Designing a minibinder against a Deinococcus taeanensis response regulator

The site on this response regulator from Deinococcus taeanensis posed a mixed chemical problem. Aliphatic and aromatic side chains lay beside charged groups, glutamines and exposed backbone, so a binder had to cover nonpolar surface without leaving buried polar groups short of partners. All structures and binding effects described here were predicted by computation, and none was an experimental finding.

Target sequence: MPSGAHETLSLMVVDDHEPDRMLVEEAFALLPYPVRIYCCSTGPEALAWLRDPARPRPDVILLDLNMPLMTGFDVLQAIRDDPALSAQPVVILSTSDVPDDIRRAYHLRAGAYCVKRVDFAGLLQQVEAMVRFWQHARFPHWPAGQTAGASEA

Starting binder sequence: MEKKEKLRELFEEILPALEEYLDDEEYAPLALDLAWFWAAVETTDDDEEIEIQVENQLEQWEDRLKDNPELRKKIKELFEEYKQ

The 84-residue binder began with three helices at the interface. Helix 1 rested on target F133 and A137. Helix 2 placed L32, A35, W36 and A39 against the target's strands and the helix bearing M130 and W134. Helix 3 offered hydrogen bonds from Q53, Q57 and Q60 around target Y106. Each variant was compared with the parent sequence, meaning the best design up to that point.

Variant 1. The A39M, A40G, N56I variant was built from the starting sequence and was predicted to be a far weaker binder. Methionine 39 traded target Q126 for F133, glycine 40 only grazed target C114, and isoleucine 56 left target Y106 for P99 and I102. Binder Y27 also lost its hydrogen bond to the backbone of target A137. No single mutation could be blamed, and the parent sequence stayed.

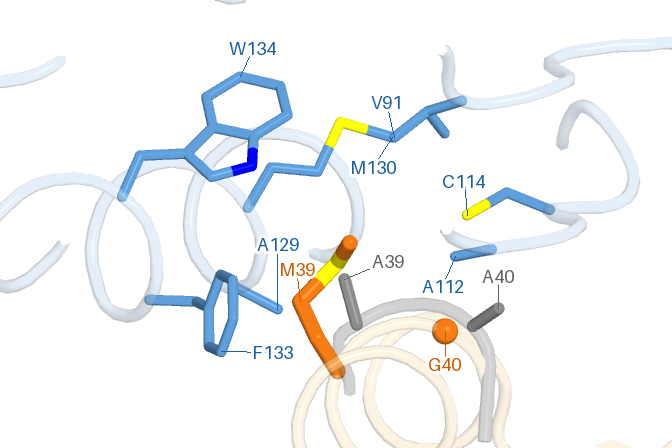
A39M and A40G are shown near target C114, M130 and F133, with old side chains gray, new ones orange and target residues blue. Dashes in these pictures mark polar contacts in a single prediction; the text follows the consensus of the predictions, so the two can differ.

Variant 2. T43S with Q53S left the binder much weaker in the prediction. Binder Q53 had hydrogen-bonded to target Y106 and the backbone of Y113, and serine, probably too short to reach, made neither bond. Serine 43 gave up packing against target Q125 but gained a backbone hydrogen bond with R117. Both mutations were dropped.

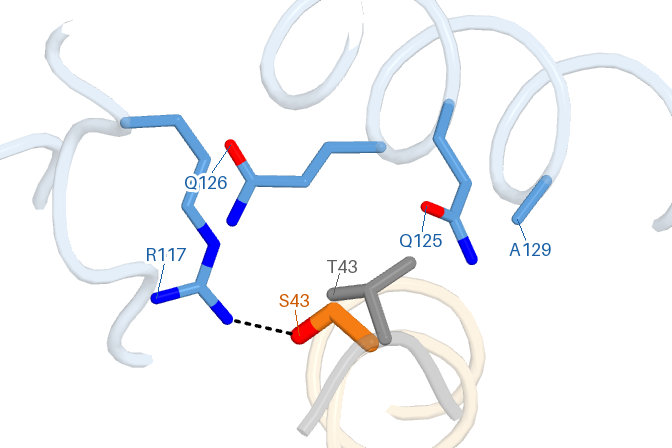
T43S is shown with target R117, Q125, Q126 and A129.

Variant 3. Once L32W and T43V were introduced, the modelled interaction weakened sharply. Binder L32 had nestled among target L9, D59, V60 and W134. Tryptophan kept only L9 and reached to target W142, suggesting that its ring did not fit the same space. Valine 43 preserved threonine's packing on target Q125 and Q126. The parent sequence was retained.

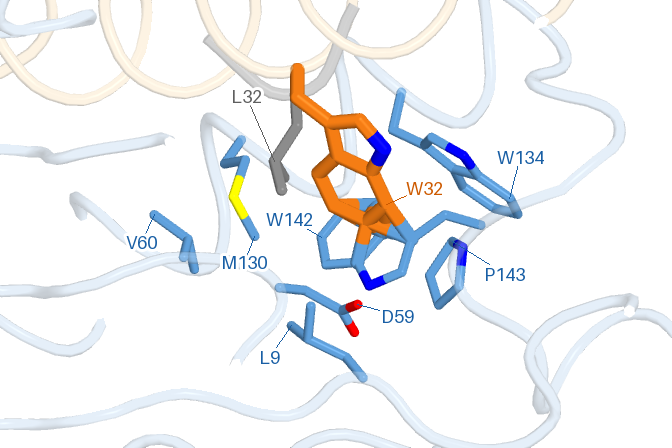
L32W is shown with target L9, D59, V60, W134 and W142.

Variant 4. Grafting A40L, E49G and Q53N onto the parent sequence greatly loosened its predicted grip. Previously, A40 had sat against target C114, E49 had brushed target V115, and Q53 had bridged target Y106 and Y113. The variant could not be placed reliably on the target and was discarded. Crowding by leucine, a helix loosened by glycine and asparagine's shorter reach were all possible causes.

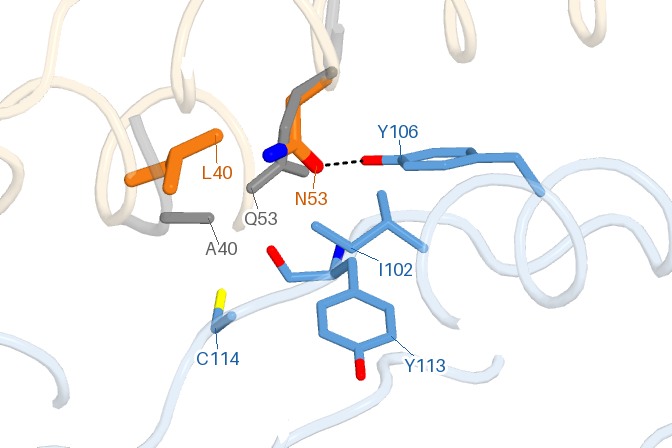
Q53N and A40L are shown with target I102, Y106, Y113 and C114.

Variant 5. The A35G, E42R variant was computed to bind more weakly than the parent sequence, which stayed. The methyl group of binder A35 had fitted against target M130, F133 and W134, whereas glycine scarcely reached them and probably left a gap. Binder E42 had only skimmed target A129, and arginine found no lasting partner.

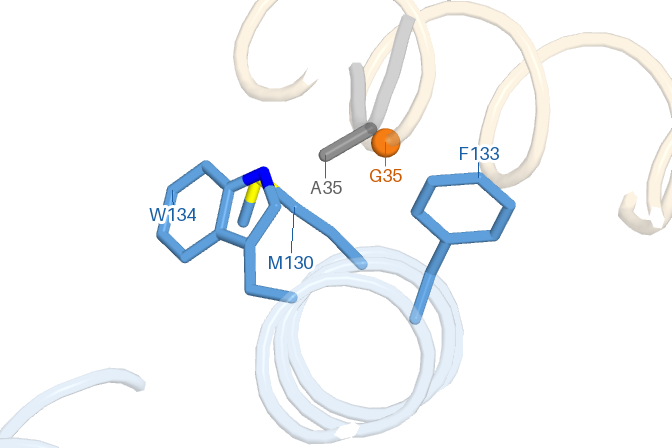
A35G is shown with target M130, F133 and W134.

Variant 6. R8K, F11Y and D33T made for a far weaker predicted binder and were not kept. Binder F11 had rested on target F133, but tyrosine lost that contact, perhaps because its hydroxyl suited the nonpolar setting poorly. Neither residue at position 8 engaged the target steadily, and threonine 33 met target G111 as aspartate had. These contacts only partly explained so large a loss.

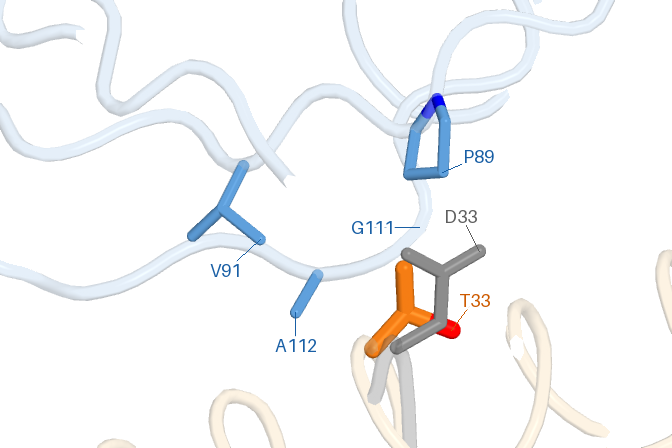
D33T is shown with target P89, V91, G111 and A112.

Variant 7. With E12R and F37M in place, the predicted interaction weakened, so the parent sequence remained. Position 12 had no steady partner before or after, and position 37 stayed in marginal contact near target A112. The cost may have been indirect: binder Y27 lost its hydrogen bond, binder W36 left target C114, and binder R64 approached the likewise positive target R109.

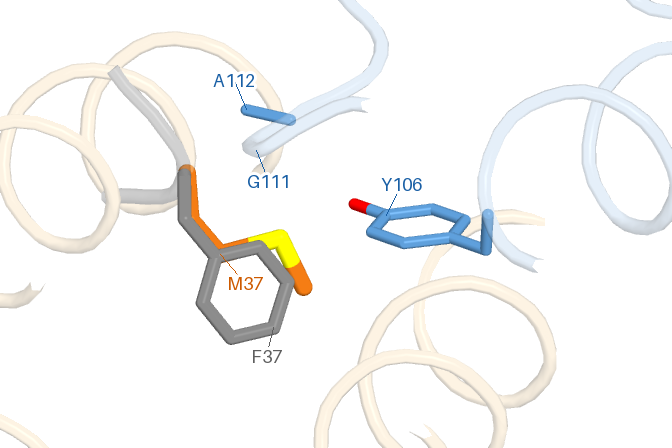
F37M is shown with target Y106, G111 and A112.

Variant 8. Adding A31W, T43Y and Q60M severely loosened the binder's computed hold. A31 had lain just beside target F133 and W134, T43 had met target Q125 and Q126, and Q60 had hydrogen-bonded to the backbone of target A110. No trustworthy bound arrangement emerged, and the variant was set aside. The large rings may have crowded the interface, while methionine lacked glutamine's hydrogen-bonding amide.

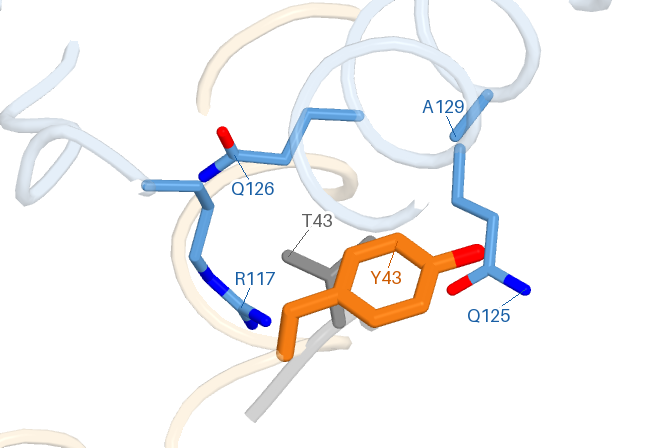
T43Y is shown with target R117, Q125, Q126 and A129.

Variant 9. The D33E, A40G variant was predicted to be the stronger binder and became the parent sequence. Glutamate 33, one methylene longer than aspartate, reached target P89 as well as G111. Glycine 40 and binder W36 both eased away from target C114, while binder F37 settled onto target Y106. Removing a methyl group may have let helix 2 reseat, although A40G had also appeared in variant 1 and neither mutation was tested alone.

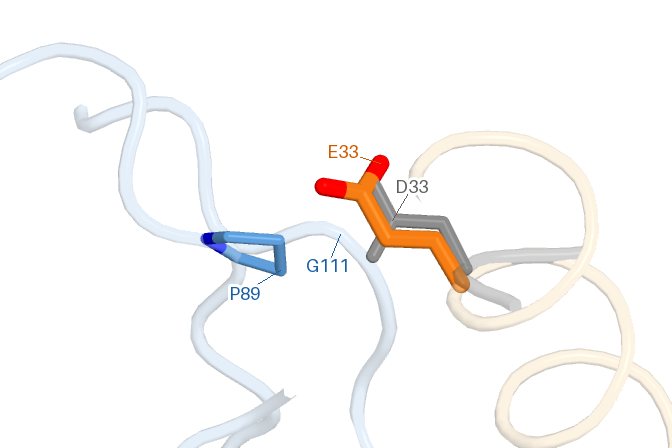
D33E is shown with target P89 and G111.

Variant 10. F11L, W36F and N56I left the binder with much lower predicted affinity, and the variant was rejected. Binder W36 had reached target L11, F28, L62, V91 and M130. Phenylalanine gained target V60 but lost target L11 and F28, which suggested an underfilled pocket. Positions 11 and 56 kept their partners, although binder A39, I52 and Q57 each lost some packing.

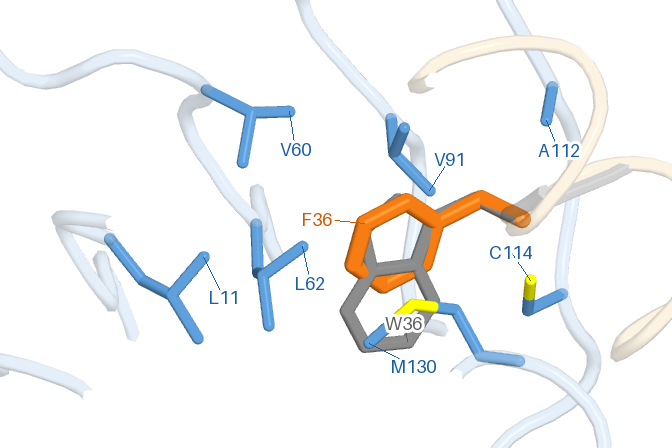
W36F is shown with target L11, V60, L62, V91 and M130.

Variant 11. Once F11L, A28R and Q57K were introduced, the modelled interaction strengthened, and all three were carried forward. Binder A28 had hardly reached target W134, whereas arginine lay against it and formed a salt bridge with target D59. Leucine 11 kept target F133, and lysine 57 kept both target Y106 and the hydrogen bond to the G111 backbone. Binder E42 gained a hydrogen bond to target Q125. The new charge pair was a plausible source of the gain, but it was not isolated.

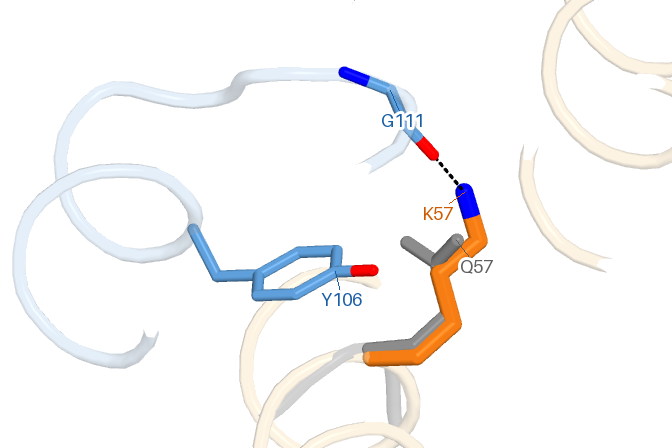
Q57K is shown with target Y106 and G111.

Variant 12. Grafting A39M and T43S onto the new parent sequence greatly weakened its predicted grip, so neither was kept. Methionine 39 added target V127 to alanine's partners, Q126 and M130. Serine 43 lacked the hydrogen bonds that threonine had by then formed with target R117 and Q126. Both variants containing A39M fared badly, hinting that its bulk disturbed the seating of helix 2.

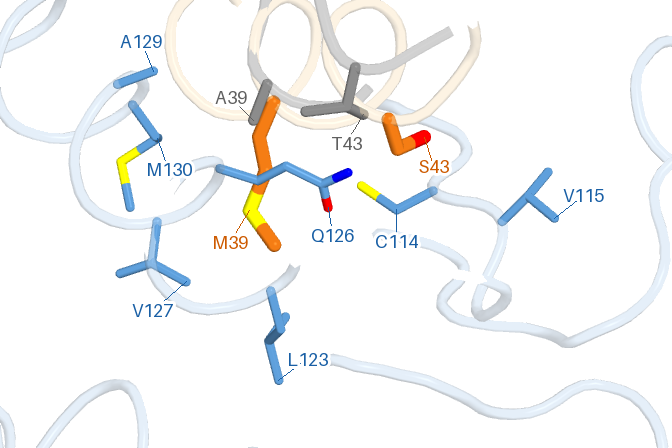
T43S and A39M are shown with target Q126, V127, A129 and M130.

Variant 13. The E12L, T43S variant was predicted to bind about as well as the parent sequence, which was retained. Unlike glutamate, leucine 12 reached target F133 and H136. Serine 43 lost packing on target Q125, but this time it kept threonine's hydrogen bonds and added another to R117. Serine therefore seemed tolerable, casting more suspicion on A39M in variant 12, although E12L could have masked a cost.

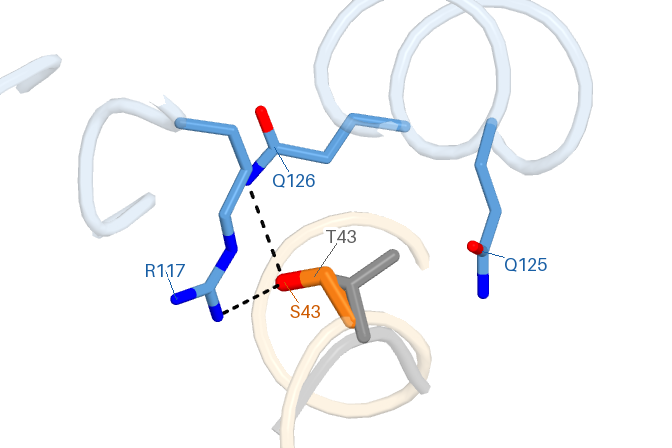
T43S is shown with target R117, Q125 and Q126.

Variant 14. L11I, G40F and K57E left a far weaker binder in the model and were discarded. Glutamate 57 hydrogen-bonded to target Y106 but lost the bond to the G111 backbone, probably because its side chain could not donate a hydrogen as glutamine and lysine could. Phenylalanine 40 added bulk without gaining firm contact, and isoleucine 11 stayed on target F133. Binder E42 and T43 also lost hydrogen bonds to target Q125 and Q126, respectively.

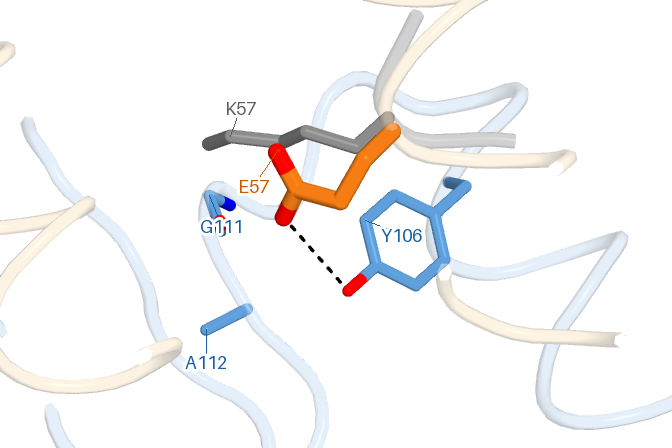
K57E is shown with target Y106, G111 and A112.

Variant 15. After A35I and Q60V were introduced, the computed interaction weakened greatly, and the parent sequence stood. Valine could not reproduce the hydrogen bonds from binder Q60 to the backbone of target Y106 and A110. Isoleucine 35 kept alanine's partners and added target F139, yet nearby binder Y27, L32 and L34 each lost an interaction, as though the branched side chain had wedged the surfaces apart.

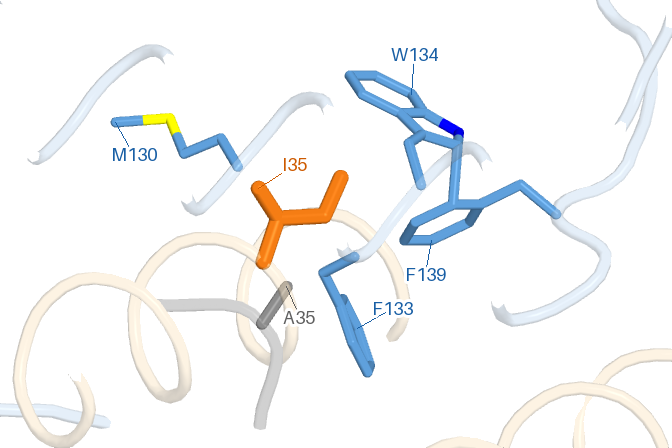
A35I is shown with target M130, F133, W134 and F139.

Variant 16. Grafting P29K, E49L and I52E onto the parent sequence left its predicted grip essentially unchanged, and they were not adopted. Lysine 29 and leucine 49 firmed up glancing contacts with target P89 and I102, respectively. Glutamate 52 gave up packing on target I102 and formed a salt bridge with R103. The cost of stripping water from charged groups may have offset these additions.

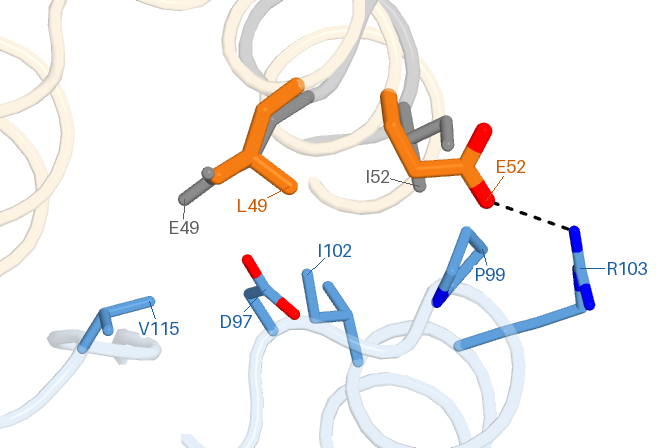
I52E and E49L are shown with target P99, I102 and R103.

Variant 17. The L32T, E33M variant came out as the weaker binder in the prediction and was dropped. Threonine 32 retained target W134 but lost L9, D59 and V60. Methionine 33 extended beyond target G111 to V60, P89 and V91, while binder E19 and Q60 lost packing on target P140 and R109. The added nonpolar contact apparently did not make up for these losses.

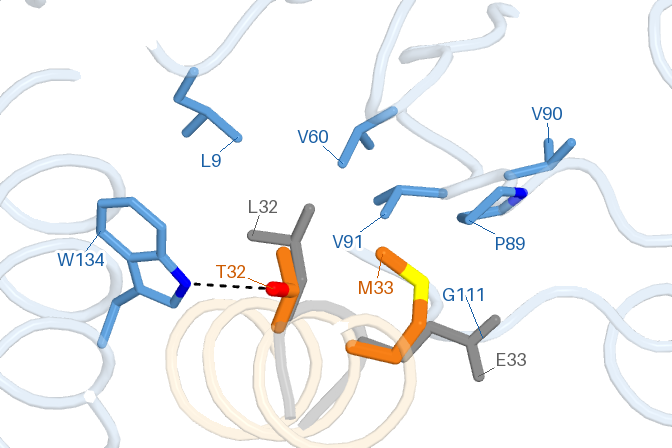
E33M and L32T are shown with target L9, V60, P89, V91, G111 and W134.

The best design overall was variant 11, which carried F11L, A28R, D33E, A40G and Q57K. It was predicted to bind far better than the starting design, and its interface was modelled with confidence.

Final binder sequence: MEKKEKLRELLEEILPALEEYLDDEEYRPLALELAWFWAGVETTDDDEEIEIQVENKLEQWEDRLKDNPELRKKIKELFEEYKQ

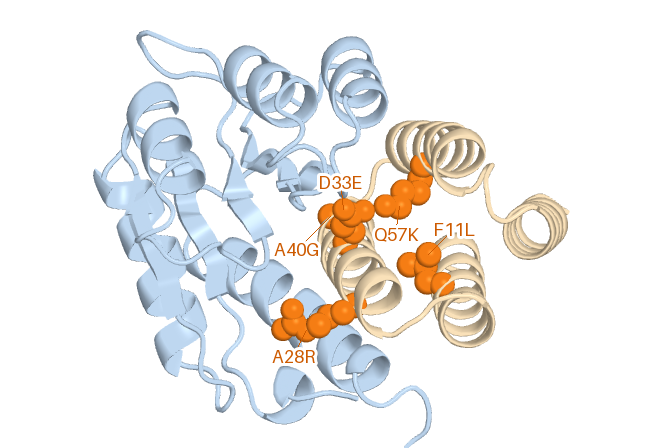
The final complex is shown with the target pale blue, the binder pale orange and the side chains that differ from the start as orange spheres.

Because mutations always came in groups, the preferences at individual positions remained inferences. The predictions favored a closely fitted helix 2, with tryptophan at binder position 36 reaching target F28, L62, V91 and M130, and leucine at 32 beside target V60 and W134. They favored small residues nearby, namely alanine at 35 and 39 and glycine at 40. Nonpolar binder residues at 11, 15, 34 and 38 covered target F133.

Around that core, the predictions favored arginine at 28 facing target D59, glutamate at 33, and a small hydroxyl-bearing residue at 43. On helix 3, they favored long hydrogen-bond donors able to reach the target's backbone: glutamine at 53 and 60, and lysine or glutamine at 57. They disfavored variants that put bulk at 35, 39, 40 or 43, removed the methyl at 35, replaced L32 or W36, or gave up those backbone bonds, even when new contacts appeared elsewhere.